Designing a nanobody against the REDY-like protein HapK

The target, HapK from Phyllobacteriaceae: MSPTRTEATMRRMLVFFSLKPETDPKAYEEWARTVDIPEVNAFDSVASFTVHRCASTVGDKPSPHDYVEILDVSDPQAFDEDLVSDTMKALARDFAQYAEPPAFVWTEPL

The starting nanobody: QVQLVETGGGLVQPGGSLRLSCTASGFTFSSNVMTWYRQAPGKQRELVAVISSSGGTTNYTDSVRGRFTISRDNTKNMVYLQMNSLKPEDTAVYYCNVILDNSWGQGTQVTVSS

In silico complex, binder last:
């Protein structure tokens, strides 16, 4: 018996990053709201993509990263093709002008 | 124990060709999108080429399109970069990697000079 497509194929990626010292956070966030978030969410392989500014830790210590992205991939095989697309290439190039190299982490539910 | 070893770099005159190779081990190569990046002195590392896990789809940075060809052999766990019509601005250390991975090896030096 096969699991449902949504439950069996869903993969969540977390993306941790910080901005370059010279980056204006308002400029990055405007680009993220108007370009990155809409364009990544437009891929059929992507169920959800959100970007979160890390506010503070519980206990008010500095966060180790400025931002986290949460990417839910509903079709991992199609997502591999989307990673090769002109759209993803342009997004990655623009992102790299704002931010230090991120850490990309696939996760699995317990 | 993921290992990616780049070879094939060297000194070549403008207009020349080189073929870079990357030998991969320690992971399921055929399930991963593979990349070539390069880094010139004083510049940020930049994407050069990307190839889907099956090898069916490729993409390139604009400055190398039509001159460079990425390919892969999933039976040998290898990825290649054929570089034709080389220009001095192609001078860089070239790295292969799994897409989105941020750990880099030594790379292979390509120098295009007369």
């Amino acid at each position: 018996m096969s699991p449902t497509r949504t439950e069996a194929t869903m993969r969540r990626m977390l993306v941790f990053f910080s901005l370059k010292p010279e980056t204006d956070p308002k400029a990055y966030e405007e680009w993220a709201r108007t370009v990155d978030i809409p364009e990544v969410n437009a891929f059929d392989s992507v169920a959800s993509f959100t970007v979160h500014r890390c506010a503070s830790t519980v206990g008010d210590k500095p966060s180790p990263h400025d931002y986290v992205e949460i990417l839910d991939v509903s079709d991992p095989q199609a997502f591999d093709e989307d990673l090769v697309s002109d759209t993803m290439k342009a997004l990655a190039r623009d992102f790299a002008q704002y931010a230090e190299p991120p850490a990309f982490v696939w996760t699995e539910p317990l | 124990q993921v290992q990616l070893v780049e070879t094939g770099g060297g000194l070549v005159q403008p207009g020349g060709s080189l073929r870079l190779s990357c030998t991969a081990s320690g992971f399921t190569f055929s399930s991963n999108v593979m990349t070539w990046y390069r880094q010139a002195p004083g510049k940020q590392r930049e994407l050069v080429a990307v190839i889907s896990s099956s090898g069916g789809t490729t993409n390139y940075t604009d400055s190398v399109r039509g001159r460079f060809t990425i390919s892969r052999d999933n039976t040998k766990n290898m990825v290649y970069l054929q570089m034709n019509s080389l220009k001095p601005e192609d001078t860089a250390v070239y790295y292969c990697n799994v897409i989105l991975d941020n750990s880099w090896g030594q790379g292979t030096q390509v120098t295009v000079s007369s």

The site combines a helical stretch of HapK, bearing acidic Asp80, Glu81 and Asp86, hydrophobic Leu83 and Val84, and basic Lys89, with the strand residues Met13 and Phe104. The nanobody's CDR2 lies along the helical part, and CDR3 reaches the strands. Numbering is sequential along each chain, not by an antibody scheme. All structures and binding effects here are computed, not measured.

The first mutant changes the nanobody's Thr57 to Gln in CDR2 and Leu100 to Asn in CDR3. Thr57 hydrogen-bonds to HapK's Glu81 and rests on Val84, while Leu100 lies against Met13 and Phe104. The pair is predicted to be harmless, and the start remains the best design so far. Gln57 touches the same partners without the hydrogen bond, and Asn100 keeps only Phe104. The contacts do not explain why these losses are tolerated.

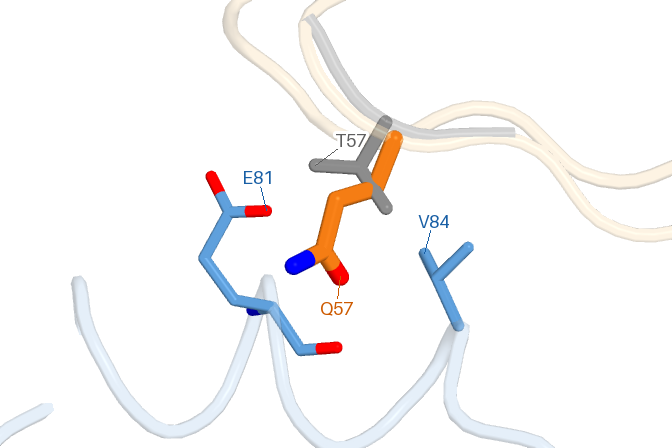
Thr57 to Gln beside Glu81 and Val84, with the old side chain gray, the new one orange and target residues blue. These views use one predicted model apiece and draw its polar contacts as dashes; the discussion ignores those that don't recur across predictions.

Ser52, in CDR2, only grazes the target's Glu81 and Val84. Changing Ser52 to Lys is predicted to diminish binding sharply, and no reliable complex emerges. A positive charge might suit this acidic neighborhood, but lysine may be too long for the space.

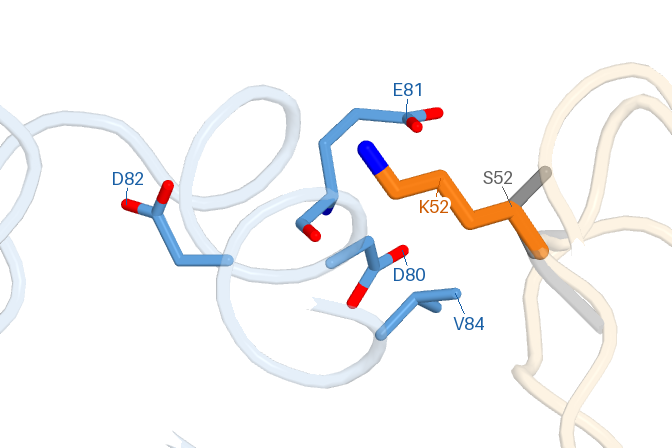
Ser52 to Lys, overlaid on the earlier pose, near Asp80, Glu81, Asp82 and Val84.

Another mutant combines Val33 to Ala in CDR1 with Ile51 to Leu in CDR2. Val33 sits against HapK's Asp80, and Ile51 just brushes Val84. Together they are predicted to be harmful, and the pose becomes uncertain. Alanine may give up useful packing, or leucine may shift CDR2; the effects cannot be separated.

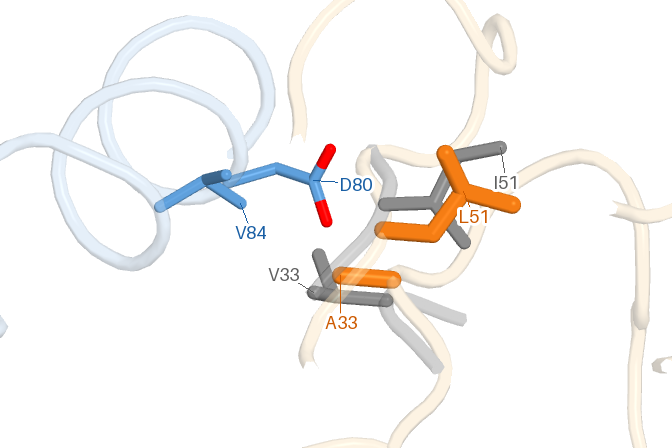
Val33 to Ala and Ile51 to Leu, with Asp80 and Val84.

The nanobody's Asn59, in CDR2, hydrogen-bonds to Asp86, Lys89 and the backbone of Val84, and also packs against Val84 and Lys89. Asn59 to Ser is predicted to diminish binding. The model cannot place this mutant with confidence; serine is probably too short to bridge those partners.

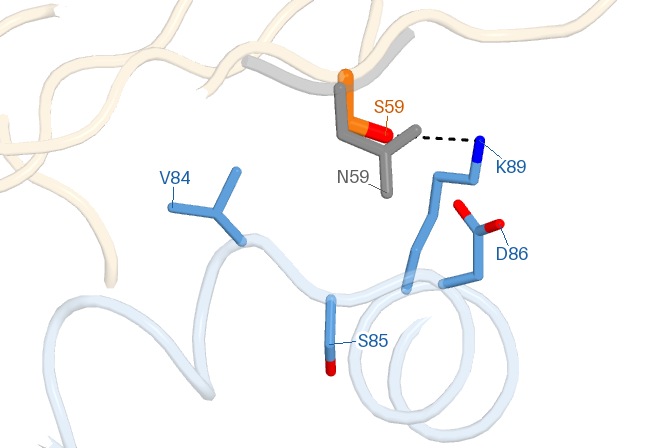
Asn59 to Ser, with Val84, Ser85, Asp86 and Lys89.

Ser52 to Tyr and Thr58 to Tyr together replace small CDR2 residues that skim the target's Val84 and, for Ser52, Glu81. This mutant is predicted to be very harmful. It has no dependable pose. Crowding at 52 would fit the lysine result, though neither tyrosine is tested alone.

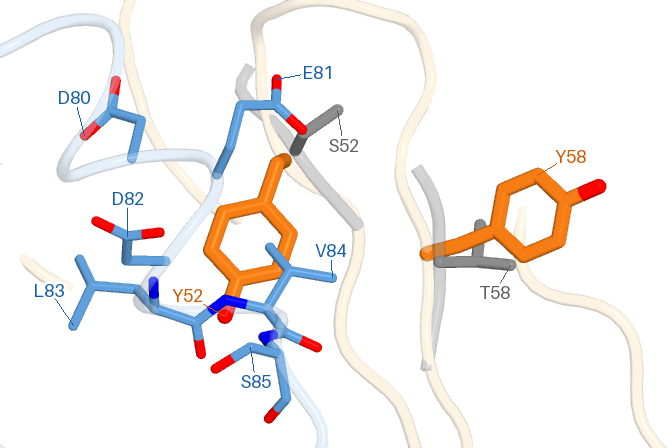
Ser52 to Tyr and Thr58 to Tyr, overlaid on the earlier pose, beside Asp80 through Ser85.

Next, Asn59 to Glu accompanies Leu100 to Trp, altering both the hydrogen bonds around HapK's Val84, Asp86 and Lys89 and the packing on Met13 and Phe104. The combination is predicted to diminish binding and leaves the placement unresolved. Glutamate may be repelled by Asp86, tryptophan may be too large, or both.

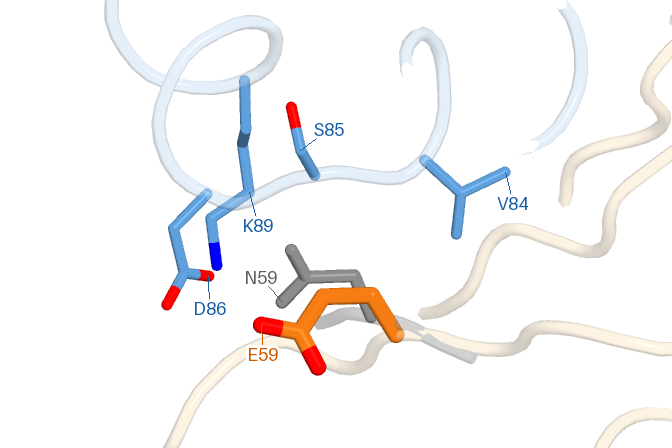
Asn59 to Glu, with Val84, Ser85, Asp86 and Lys89.

Asn59 to Asp keeps the shape of the side chain that bonds to the target's Val84, Asp86 and Lys89. It is predicted to be severely harmful, with no trustworthy complex. Aspartate cannot donate hydrogen bonds as the amide does, and its negative charge would face Asp86 and a backbone carbonyl, which likely outweighs any attraction to Lys89.

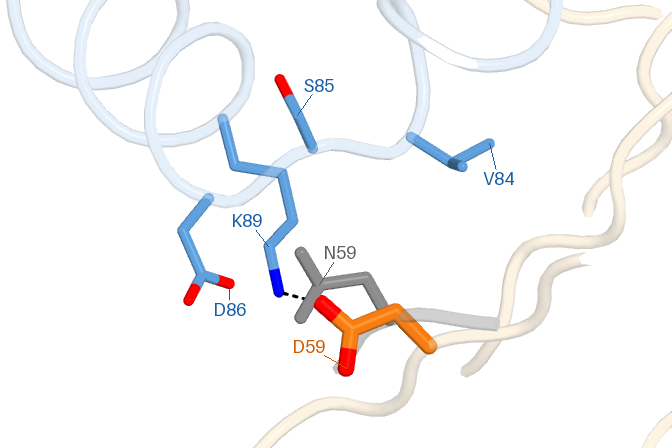
Asn59 to Asp, with Val84, Ser85, Asp86 and Lys89.

Thr58 to Tyr is then paired with Leu100 to Phe. Thr58 has only a glancing contact with HapK's Val84, and Leu100 packs against Met13 and Phe104. The pair is predicted to boost binding and becomes the best design so far. Tyr58 still hardly meets Val84, whereas Phe100 adds Phe79 and Leu83 to leucine's partners. The backbone of the nanobody's Ser53 also gains a hydrogen bond to Asp80. A ring filling this hydrophobic patch is a plausible explanation, but neither change is isolated.

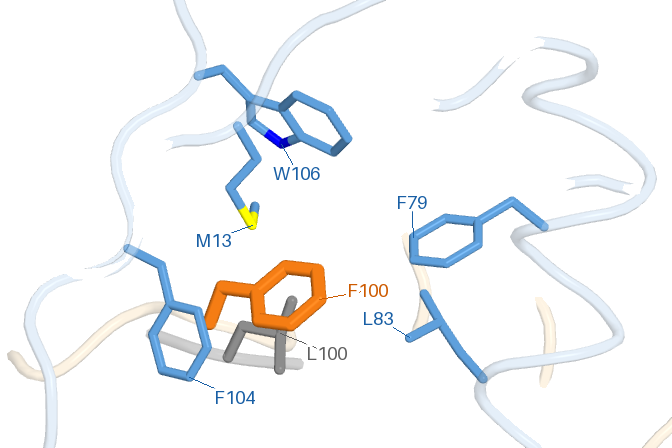
Leu100 to Phe, with Met13, Phe79, Leu83, Phe104 and Trp106.

On this new background, Val50 to Tyr replaces a CDR2 residue that rests on the target's Val84. The change is predicted to diminish binding greatly, and no clear pose is found. The valines probably meet too closely to admit a ring.

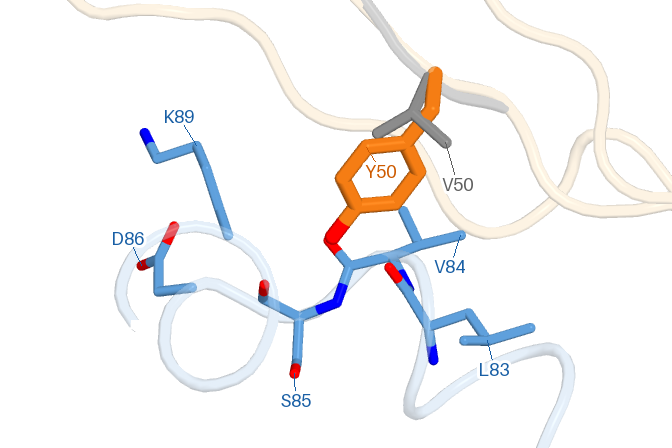
Val50 to Tyr, overlaid on the earlier pose, beside Leu83, Val84, Ser85, Asp86 and Lys89.

Ser52 now lightly touches HapK's Asp80 as well as Glu81 and Val84. Ser52 to Thr is predicted to be very harmful, leaving the binding mode in doubt. Threonine adds only a methyl group, so branching near the backbone may be the difficulty.

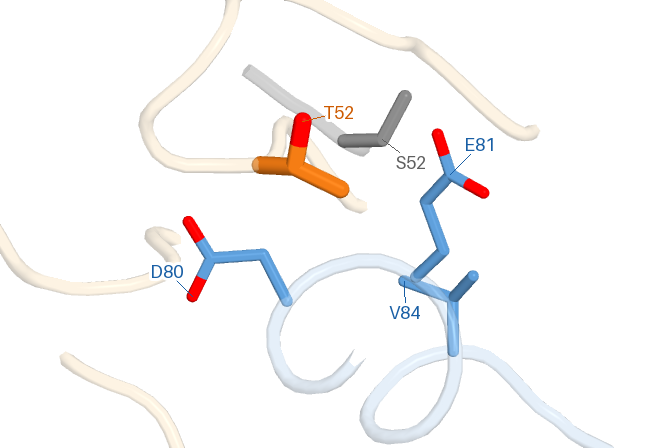
Ser52 to Thr, with Asp80, Glu81 and Val84.

Ser52 to Asn puts an amide in the same spot, at the edge of the target's Asp80, Glu81 and Val84. It is predicted to be helpful and joins Tyr58 and Phe100 in the best design so far. Asn52 packs against Asp80 and hydrogen-bonds to it. Asparagine seems to have the reach to meet the carboxylate without threonine's early branch or the size of lysine and tyrosine.

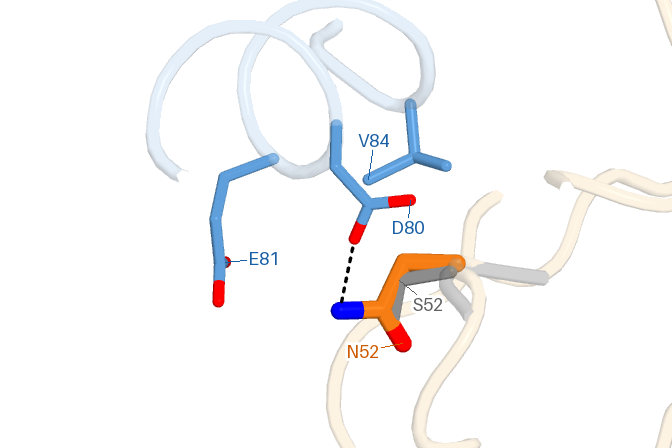
Ser52 to Asn, with Asp80, Glu81 and Val84.

Phe100 to Asp replaces the CDR3 ring lying among HapK's Met13, Phe79, Leu83 and Phe104. This is predicted to diminish binding steeply, and the nanobody has no settled position. Since neutral asparagine is tolerated here in the first mutant, burying a charge is probably much of the cost.

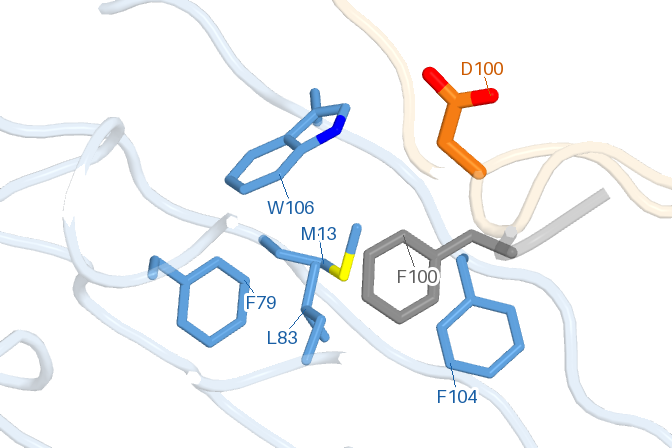
Phe100 to Asp, overlaid on the earlier pose, with Met13, Phe79, Leu83, Phe104 and Trp106.

Asn52 to Gly removes the side chain bonded to the target's Asp80. The change is predicted to be highly harmful. Gly52 merely brushes Val84, and the nanobody's Thr57 loses its hydrogen bond to Glu81, suggesting that position 52 also steadies the surrounding loop.

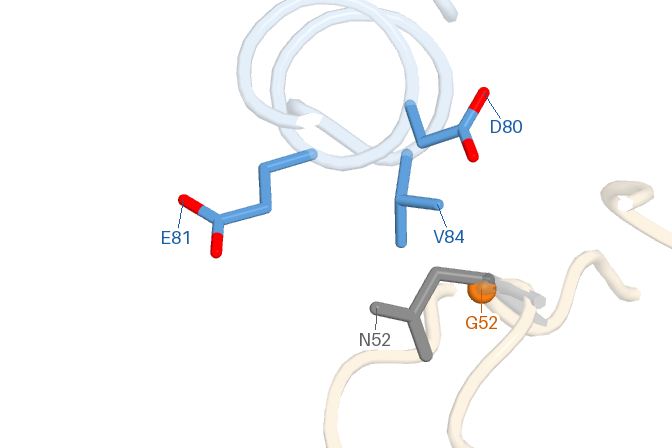
Asn52 to Gly, with Asp80, Glu81 and Val84.

In CDR3, Ile99 leans on HapK's Leu83. Ile99 to Val is predicted to leave binding about the same, so isoleucine stays. Valine keeps the contact, and the extra carbon apparently adds little.

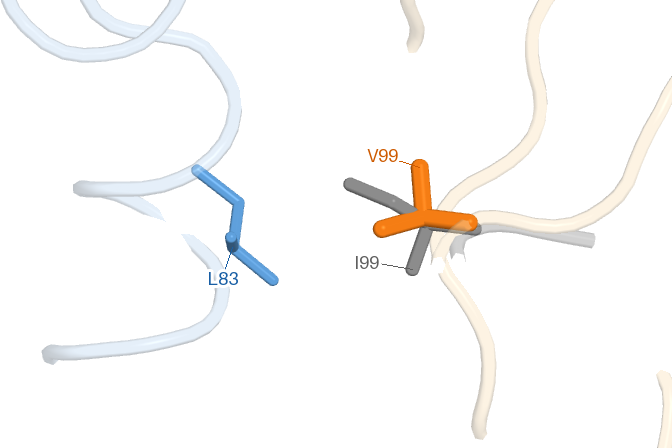
Ile99 to Val, with Leu83.

In the best design so far, Asn59 hydrogen-bonds to the target's Asp86 and the backbone of Val84. Lengthening Asn59 to Gln is predicted to diminish binding. Gln59 packs against Val84, Asp86 and Lys89 and still bonds to Asp86, but the backbone bond is gone. With the serine and acidic substitutions, this suggests that both the amide and its exact reach matter.

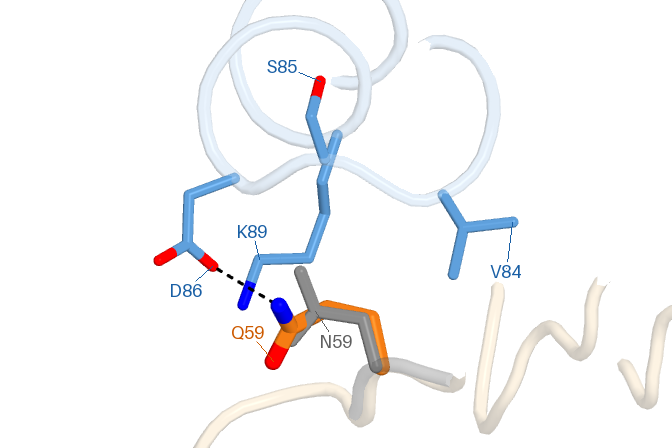
Asn59 to Gln, with Val84, Ser85, Asp86 and Lys89.

Thr57 to Lys replaces the CDR2 residue that hydrogen-bonds to HapK's Glu81 and touches Val84. It is predicted to boost binding and is kept. Lys57 lies against Glu81 with no hydrogen bond or salt bridge modelled, so the contacts alone do not explain the gain. General attraction to the acidic helix may contribute, which would fit the lack of gain in the mutant carrying neutral Gln57.

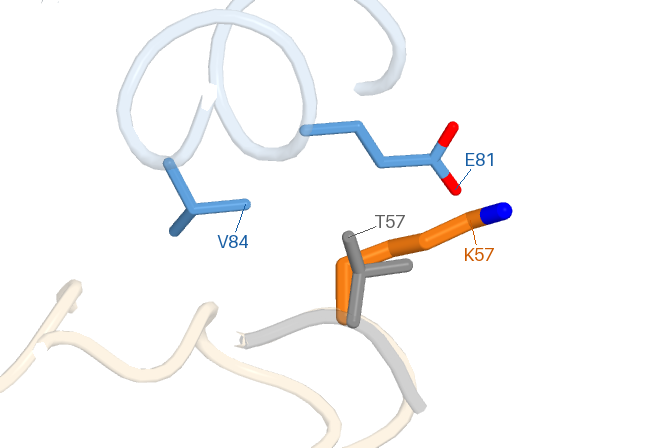
Thr57 to Lys, with Glu81 and Val84.

The best design overall carries Ser52 to Asn, Thr57 to Lys, Thr58 to Tyr and Leu100 to Phe. It has a confidently modelled interface and is predicted to bind much better than the start.

Its sequence: QVQLVETGGGLVQPGGSLRLSCTASGFTFSSNVMTWYRQAPGKQRELVAVINSSGGKYNYTDSVRGRFTISRDNTKNMVYLQMNSLKPEDTAVYYCNVIFDNSWGQGTQVTVSS

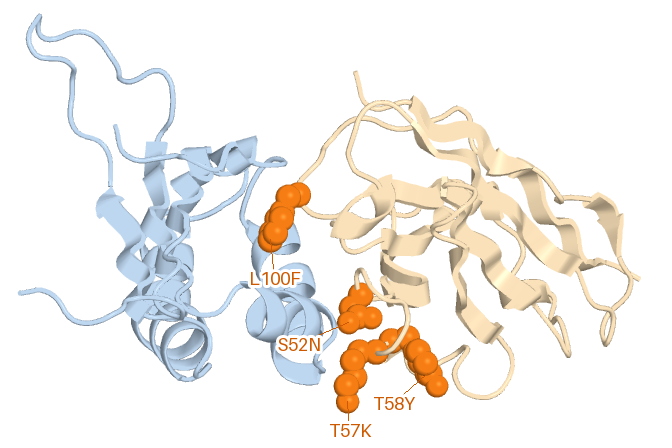
The whole final complex, with HapK pale blue, the nanobody pale orange and the changed side chains as orange spheres.

Against HapK, the predictions favor short, neutral amides along the helical stretch: the nanobody's Asn52 facing Asp80, and Asn59 bridging Asp86 and the Val84 backbone. They favor lysine at 57 beside Glu81, and compact hydrophobic residues elsewhere, with Val50 on Val84 and isoleucine or valine at 99 on Leu83. Phenylalanine at 100 appears to suit the patch of Met13, Phe79, Leu83 and Phe104, although its predicted gain comes together with Tyr58. Val33 against Asp80 and Leu83 is worth retaining, on weaker evidence. The predictions argue against a ring at 50, against glycine, threonine or large side chains at 52, against shortening or lengthening Asn59, and against negative charge at 59 or 100.